Side-chain swaps in an antibody Fv against UbiX

A tyrosine on a β-strand of the flavin prenyltransferase UbiX marks this site, where the heavy (VH) and light (VL) domains of the starting antibody meet the target. Every structure here is computed, and each swap's effect is inferred from the modelled interface rather than measured.

Target sequence: MSVIIAITGASGIVLAERLIEELSKIKNIEIYTIISKNAENIMNYETFDIEKVRRLSGYIYREDELDAEISSSSFIADAMVIVPCSMKTLSSIANGFSDNLITRVAENILKLNKKLVVVPRDTPLSLNAIENMRKLKLQNALILPPNMAYYYKPKTVDDVTNFFVGKILDALGIENKLYERWKCQGFD

Starting Fv: VH: QVQLVESGGGVVQPGRSLRLSCAASGFTVGDVRMHWVRQAPGKGLEWVAVIQPGTGATSYIESVKGRFTISRDNSKNTLYLQMNSLRVEDTAVYYCALVESYNGKLSINWGQGTLVTVSS VL: DVVMTQSPLSLAVTLGQPASISCRSTQSTPKDRLFYQYNWFQQRPGQSPRRLIYKISNRDSGVPDRFSGSESGTDFTLKISRVEAEDVGLYYCMQMRPSRWTFGQGTKVEIK

Computed backbone of the complex, before any changes:
Amino acid sequence: MSVIIAITGASGIVLAERLIEELSKIKNIEIYTIISKNAENIMNYETFDIEKVRRLSGYIYREDELDAEISSSSFIADAMVIVPCSMKTLSSIANGFSDNLITRVAENILKLNKKLVVVPRDTPLSLNAIENMRKLKLQNALILPPNMAYYYKPKTVDDVTNFFVGKILDALGIENKLYERWKCQGFD
Amino acid sequence: QVQLVESGGGVVQPGRSLRLSCAASGFTVGDVRMHWVRQAPGKGLEWVAVIQPGTGATSYIESVKGRFTISRDNSKNTLYLQMNSLRVEDTAVYYCALVESYNGKLSINWGQGTLVTVSS
Amino acid sequence: DVVMTQSPLSLAVTLGQPASISCRSTQSTPKDRLFYQYNWFQQRPGQSPRRLIYKISNRDSGVPDRFSGSESGTDFTLKISRVEAEDVGLYYCMQMRPSRWTFGQGTKVEIK
Repeated sequence: MSVIIAITGASGIVLAERLIEELSKIKNIEIYTIISKNAENIMNYETFDIEKVRRLSGYIYREDELDAEISSSSFIADAMVIVPCSMKTLSSIANGFSDNLITRVAENILKLNKKLVVVPRDTPLSLNAIENMRKLKLQNALILPPNMAYYYKPKTVDDVTNFFVGKILDALGIENKLYERWKCQGFD
Repeated sequence: QVQLVESGGGVVQPGRSLRLSCAASGFTVGDVRMHWVRQAPGKGLEWVAVIQPGTGATSYIESVKGRFTISRDNSKNTLYLQMNSLRVEDTAVYYCALVESYNGKLSINWGQGTLVTVSS
Repeated sequence: DVVMTQSPLSLAVTLGQPASISCRSTQSTPKDRLFYQYNWFQQRPGQSPRRLIYKISNRDSGVPDRFSGSESGTDFTLKISRVEAEDVGLYYCMQMRPSRWTFGQGTKVEIK
């Protein structure tokens, strides 16, 4: 299984680090990581272990590497996760602008009916952000915003991080035990 | 216990064809990236071709493009290299190799090689 | 395209002394993901290649500690801290990309 992980300039880049860590533990998942320039800026403000990401990724790219082999429509990954997805990246993909490696790969994933998981983070959401999420959902992208849930009674930041990473793994169809799942109580 | 066993090498005349096989065990050939690498007698290693997992997208070194075809048969768990229009410079030991991914590491497993000699 | 250039191409080393082999990607462009794709291989006479180092500096399984990889400026280096008799053979650097591998020319290591 080949998975492309794009890290863009929104709060929550730790989700990407933890996701890469979990994926790396699974035999024969090849991880292709793309880091945007704005994600690098977020690293000045949020805890993030870039050396771990570089070590645990099979391949790593900057967003300006437009001729990277993963940008070709003949390179077909099984899935792409954009985590976190900035409002800029969301708008670009929703409206078909393929001006960097992340948006170019995302367009190829959508064209070829492969799984695209988008983790958009912004608060509050503008009308344009909501409309762009709608456009991507109409193209069968999975929209997975990091909305809070308390039913697993989180006690640490890591509990919250593991919950969302677990949800992303579920979206990829990957079995995991990162969070306590609903028992037969019927809240969902 | 990953194992790769190449076969189908031999002596052939220029312009003829030969099909190499790489029988695999311990994994499914369609699930991993697989390569052919060759080494001419007394020379260095030269990458020849790759087949991608899943989709089966392929790439080749320029000198074999249009003449060689990498393929796989999932039901026989076997990788192939079809070599057409053989030339003397194709004389080499041919290795198959696979790439597995775990914990950020791309592990490489090699077969023992099979010799192809192209001579007139 | 990318060319991998090794130096030296032949190296005679006294048993127990250090050895060093350099590899440089003679670029086309930085778009080839150079930092995480470099490997070092050993090939003993009549044997299949064996990987020593992946991702520039990580030892592969079962590789002795006397082998190390590092980055120096634009070059990637394989070091053997104390050469042993079993270290005789050919050594290759390799750039690994998802759809292409590129090997250096090889370095022959001998005991003098």

Numbering runs sequentially along each chain, without an antibody numbering scheme. Binder residues carry VH or VL, and all others belong to the target. The parent is the best design at the start of a round.

Round 1. VH p.Gly104Leu adds a branched side chain in CDR-H3, where glycine only grazes Ser24, Arg55, Leu56 and Ser57. The variant should bind far less avidly than the parent. No reliable pose emerges, perhaps because the loop needs glycine's small size or backbone freedom.

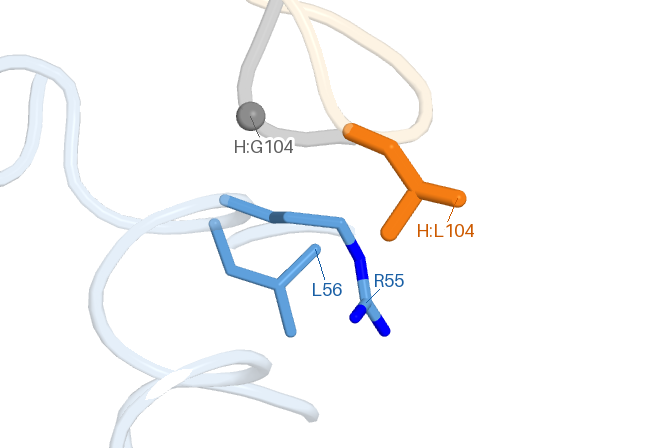
VH p.Gly104Leu beside Arg55 and Leu56, with the old side chain gray, the new one orange and target residues blue. Dashes in these pictures mark polar contacts in a single prediction; the text goes by what most predictions agree on, which may be fewer bonds.

Round 2. VH p.Gly104Tyr puts an aromatic ring at the same lightly touching position. It is predicted to underperform the parent badly. The model cannot place this Fv with confidence, so a flat ring seems no easier to accommodate than leucine.

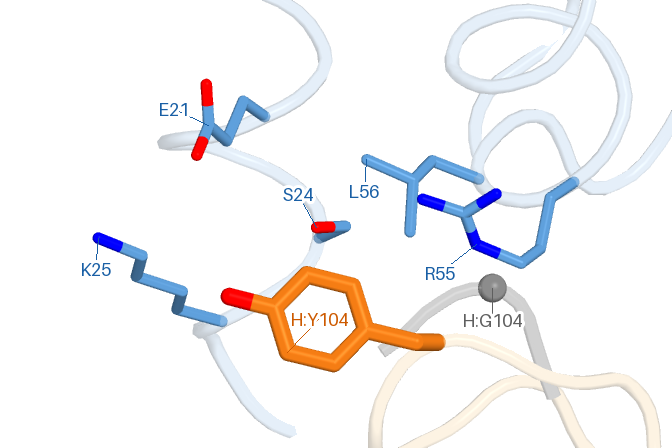
VH p.Gly104Tyr with Ser24, Lys25, Arg55 and Leu56.

Round 3. VH p.Val99Ala trims a CDR-H3 residue that just brushes Asn28 and Glu30. The model says this greatly weakens the interface, and it finds no dependable pose. Such faint contacts do not explain the loss; valine may support the loop itself.

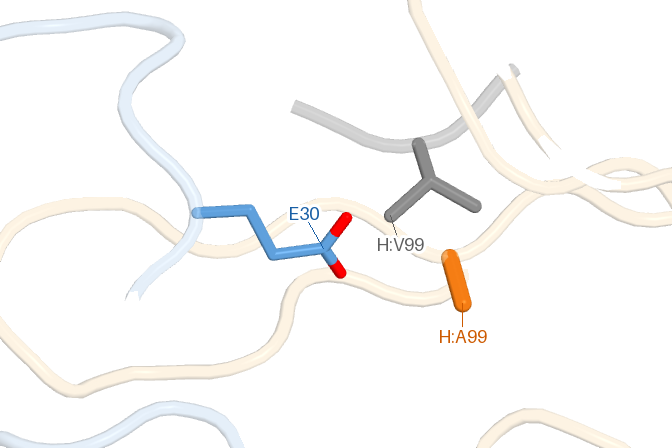
VH p.Val99Ala near Glu30.

Round 4. VH p.Gly104Glu brings an acid to the glycine that skims Arg55 and its neighbours. Predicted binding is much weaker than the parent's. The pose is again uncertain, suggesting that a possible charge pair cannot offset the cost of replacing glycine.

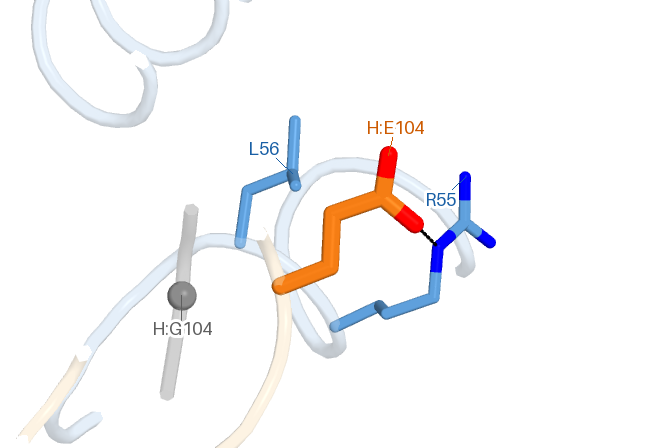
VH p.Gly104Glu beside Arg55 and Leu56.

Round 5. VH p.Tyr102Leu replaces a CDR-H3 ring lying against Lys25 and Lys27. In the prediction it performs like the parent, which is retained. Leucine rests on the same lysines, probably because their long hydrocarbon stems accept either an aliphatic or an aromatic partner.

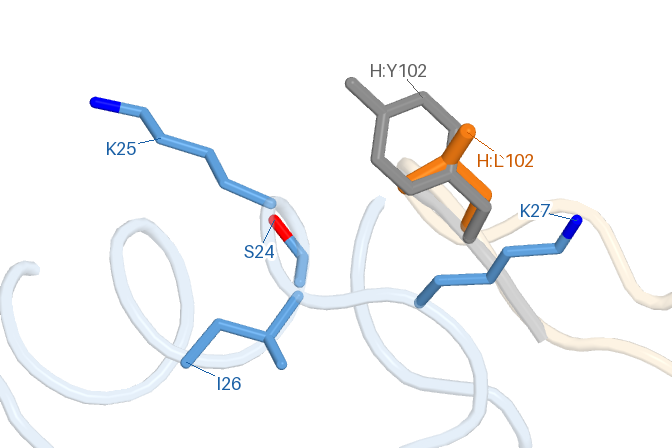
VH p.Tyr102Leu with Ser24, Lys25, Ile26 and Lys27.

Round 6. VH p.Glu100Asp shortens a CDR-H3 acid that forms a salt bridge with Lys27 and leans on Asn28. The model has the interface weakening sharply. No trustworthy pose remains although the charge is preserved, which points to side-chain reach.

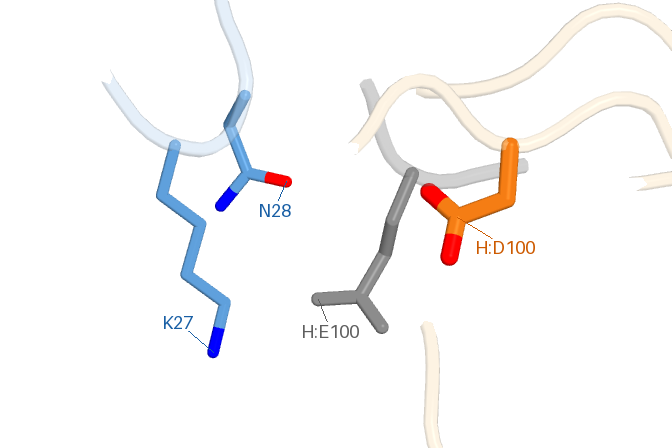
VH p.Glu100Asp by Lys27 and Asn28.

Round 7. VH p.Glu100Asn makes that partner of Lys27 and Asn28 both shorter and neutral. This binder should hold the target far less tightly than the parent. Asparagine loses Lys27 and hardly reaches Asn28, while VH Ser101 gives up a backbone hydrogen bond to Asn28. A short side chain apparently unsettles its neighbour too.

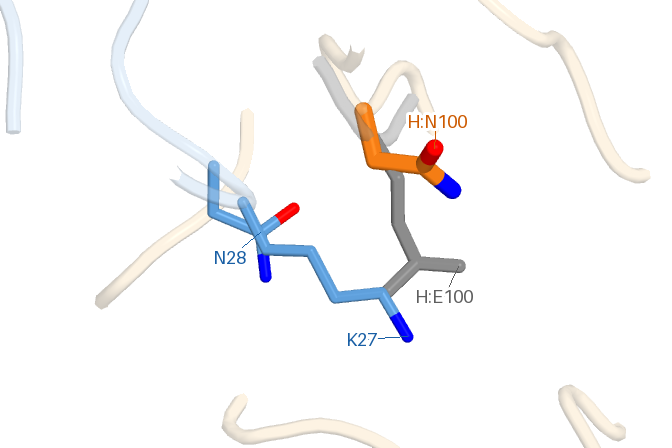
VH p.Glu100Asn by Lys27 and Asn28.

Round 8. VH p.Leu106Phe enlarges a CDR-H3 residue resting on Tyr59, the strand tyrosine. It is predicted to outperform the parent and is carried forward. Phenylalanine keeps Tyr59 and extends over Glu30 and Gly58, though VH Ser101 stops packing against Glu30. The broader ring likely covers this surface more fully, helped by Gly58 having no side chain in the way.

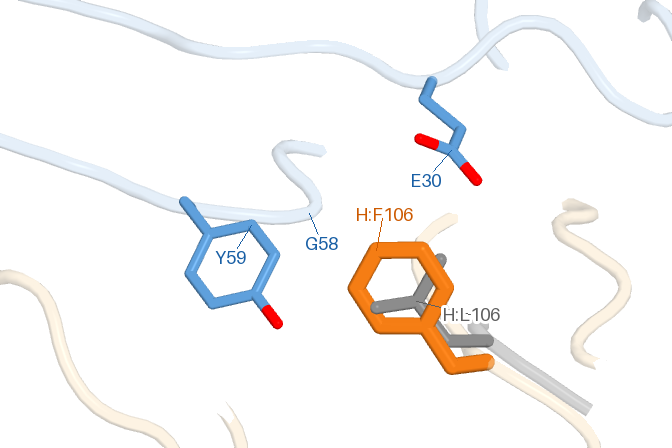
VH p.Leu106Phe with Glu30, Gly58 and Tyr59.

Round 9. VH p.Tyr102Asn puts a small amide in place of the ring on Lys25 and Lys27. The model says the interface weakens, so the swap is dropped. Asparagine makes only glancing contact with Ser24 and those lysines. Since leucine was tolerated, the missing ingredient is probably nonpolar bulk.

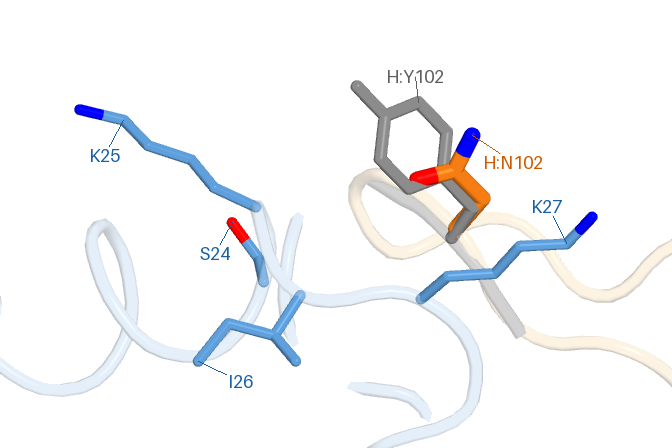
VH p.Tyr102Asn with Ser24, Lys25, Ile26 and Lys27.

Round 10. VH p.Glu100Trp exchanges the acid that pairs with Lys27 and touches Asn28 for an indole. It should bind about as avidly as the parent, which stays. Tryptophan lies against Lys27, VH Asp31 gains a backbone hydrogen bond to Asn28, VH Ser101 recovers Glu30, and VH Tyr102 meets Ile26. These contacts may compensate for the salt bridge. Across the swaps at this position, reaching Lys27 seems to matter more than charge.

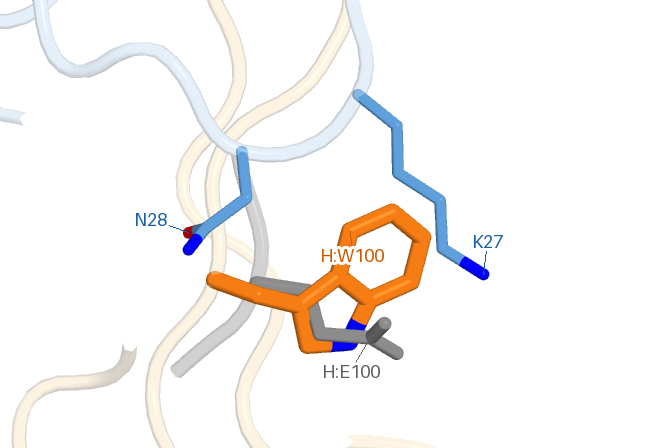
VH p.Glu100Trp by Lys27 and Asn28.

Round 11. VH p.Gly54Ile adds a side chain in CDR-H2, where glycine makes no consistent target contact. The computed result beats the parent, and this becomes the new parent. Isoleucine settles against Met1 and Asp78, presumably burying surface that was unused.

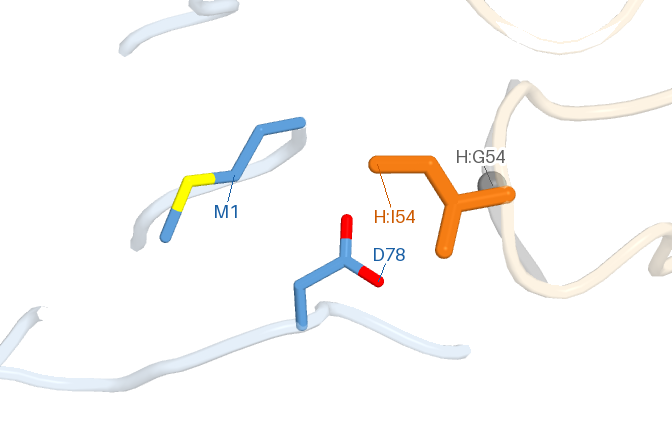
VH p.Gly54Ile with Met1 and Asp78.

Round 12. VH p.Val32His replaces a CDR-H1 residue nestled against Asn28. The modelled interface is much weaker. Histidine hydrogen-bonds to Asn28, but VH Ile54 leaves Met1 and Asp78, and VH Gln52 comes off Phe75. The larger side chain may displace CDR-H2, costing more than the new bond returns.

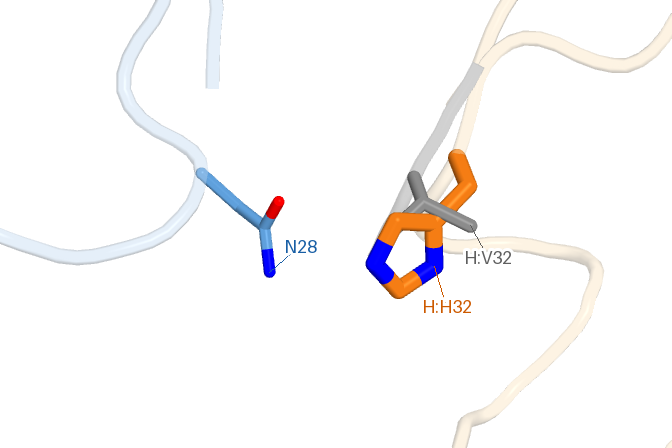
VH p.Val32His beside Asn28.

Round 13. VL p.Ser99Ile changes a CDR-L3 residue that makes a backbone hydrogen bond with Glu69. The variant is expected to bind more avidly than the parent and replaces it. The bond survives, and isoleucine adds packing against Glu69, Ser74 and Phe75, although VH Gln52 loses its contact with Phe75. The gain probably comes from nonpolar coverage that serine cannot supply.

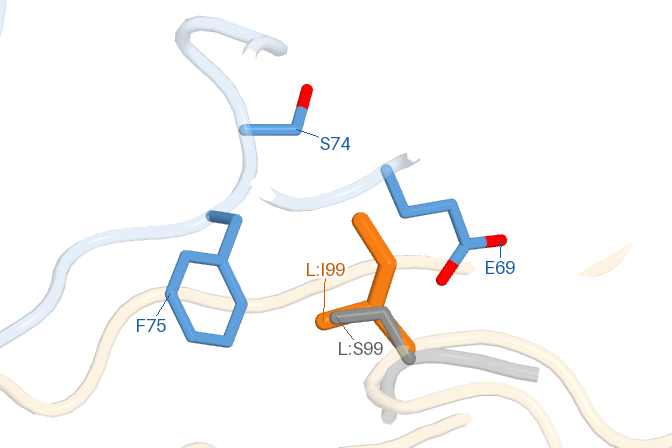
VL p.Ser99Ile with Glu69, Ser74 and Phe75.

Round 14. VH p.Gly104Tyr returns on the current parent, whose glycine still only skirts Ser24, Arg55, Leu56 and Ser57. It is predicted to underperform and is not kept. This time there is a pose, with tyrosine against Ser24 and Leu56, but VH Asn103 loses its main-chain hydrogen bond to Ser24 and VH Glu100 slips off Asn28. A side chain here seems to disturb the loop's fit, consistent with the earlier swaps.

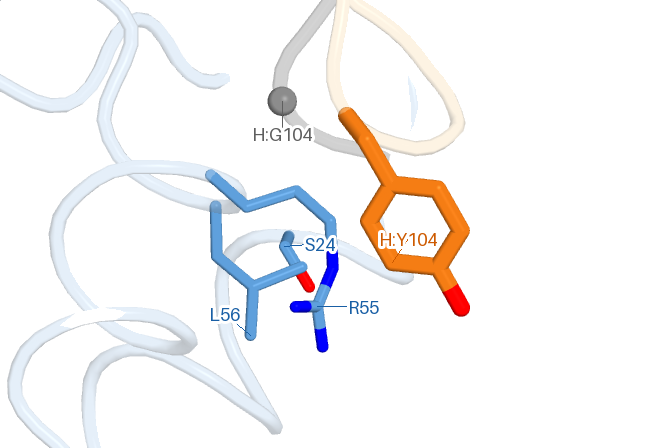
VH p.Gly104Tyr with Ser24, Arg55 and Leu56.

The best design combines VH p.Leu106Phe + p.Gly54Ile with VL p.Ser99Ile. It is predicted to bind far better than the starting Fv, with a confidently modelled interface.

Final Fv: VH: QVQLVESGGGVVQPGRSLRLSCAASGFTVGDVRMHWVRQAPGKGLEWVAVIQPITGATSYIESVKGRFTISRDNSKNTLYLQMNSLRVEDTAVYYCALVESYNGKFSINWGQGTLVTVSS VL: DVVMTQSPLSLAVTLGQPASISCRSTQSTPKDRLFYQYNWFQQRPGQSPRRLIYKISNRDSGVPDRFSGSESGTDFTLKISRVEAEDVGLYYCMQMRPIRWTFGQGTKVEIK

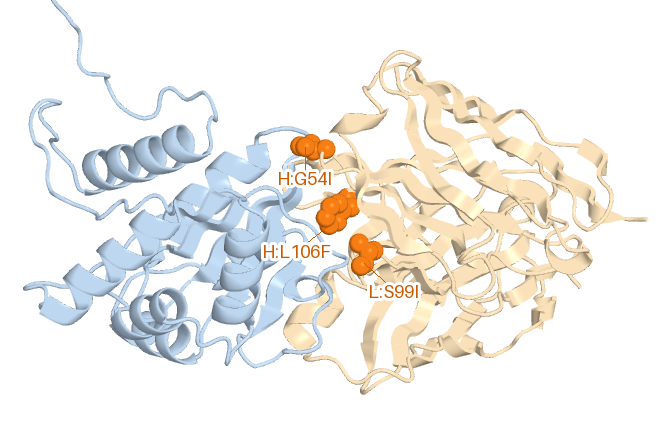
The final complex, with the target pale blue, the binder pale orange and side chains changed from the start as orange spheres.

For this target, the predictions favor a CDR-H3 whose backbone stays hydrogen-bonded to the stretch from Ser24 to Ile29, through VH Ser101 and VH Asn103. They favor glycine at VH 104, valine at VH 99, a side chain long enough to reach Lys27 at VH 100 (glutamate or tryptophan), and nonpolar bulk at VH 102 (tyrosine or leucine). The predicted gains come from added packing: an aromatic ring at VH 106 over Tyr59, and isoleucines at VH 54 by Met1 and VL 99 by Phe75.

Other contacts in the final model were never varied. VH Arg33 engages Glu30 and Tyr32, VL Lys55 bonds to the backbone of Arg55 and Ser57, VL Arg97 pairs with Glu69, and VL Pro98 sits against Tyr32, Tyr59 and Phe75.

The predictions argue against bulky or acidic replacements at VH 104, trimming VH 99, short polar residues at VH 100 or VH 102, and histidine for the valine at VH 32. They favor new contacts that leave the loops' existing fit largely undisturbed.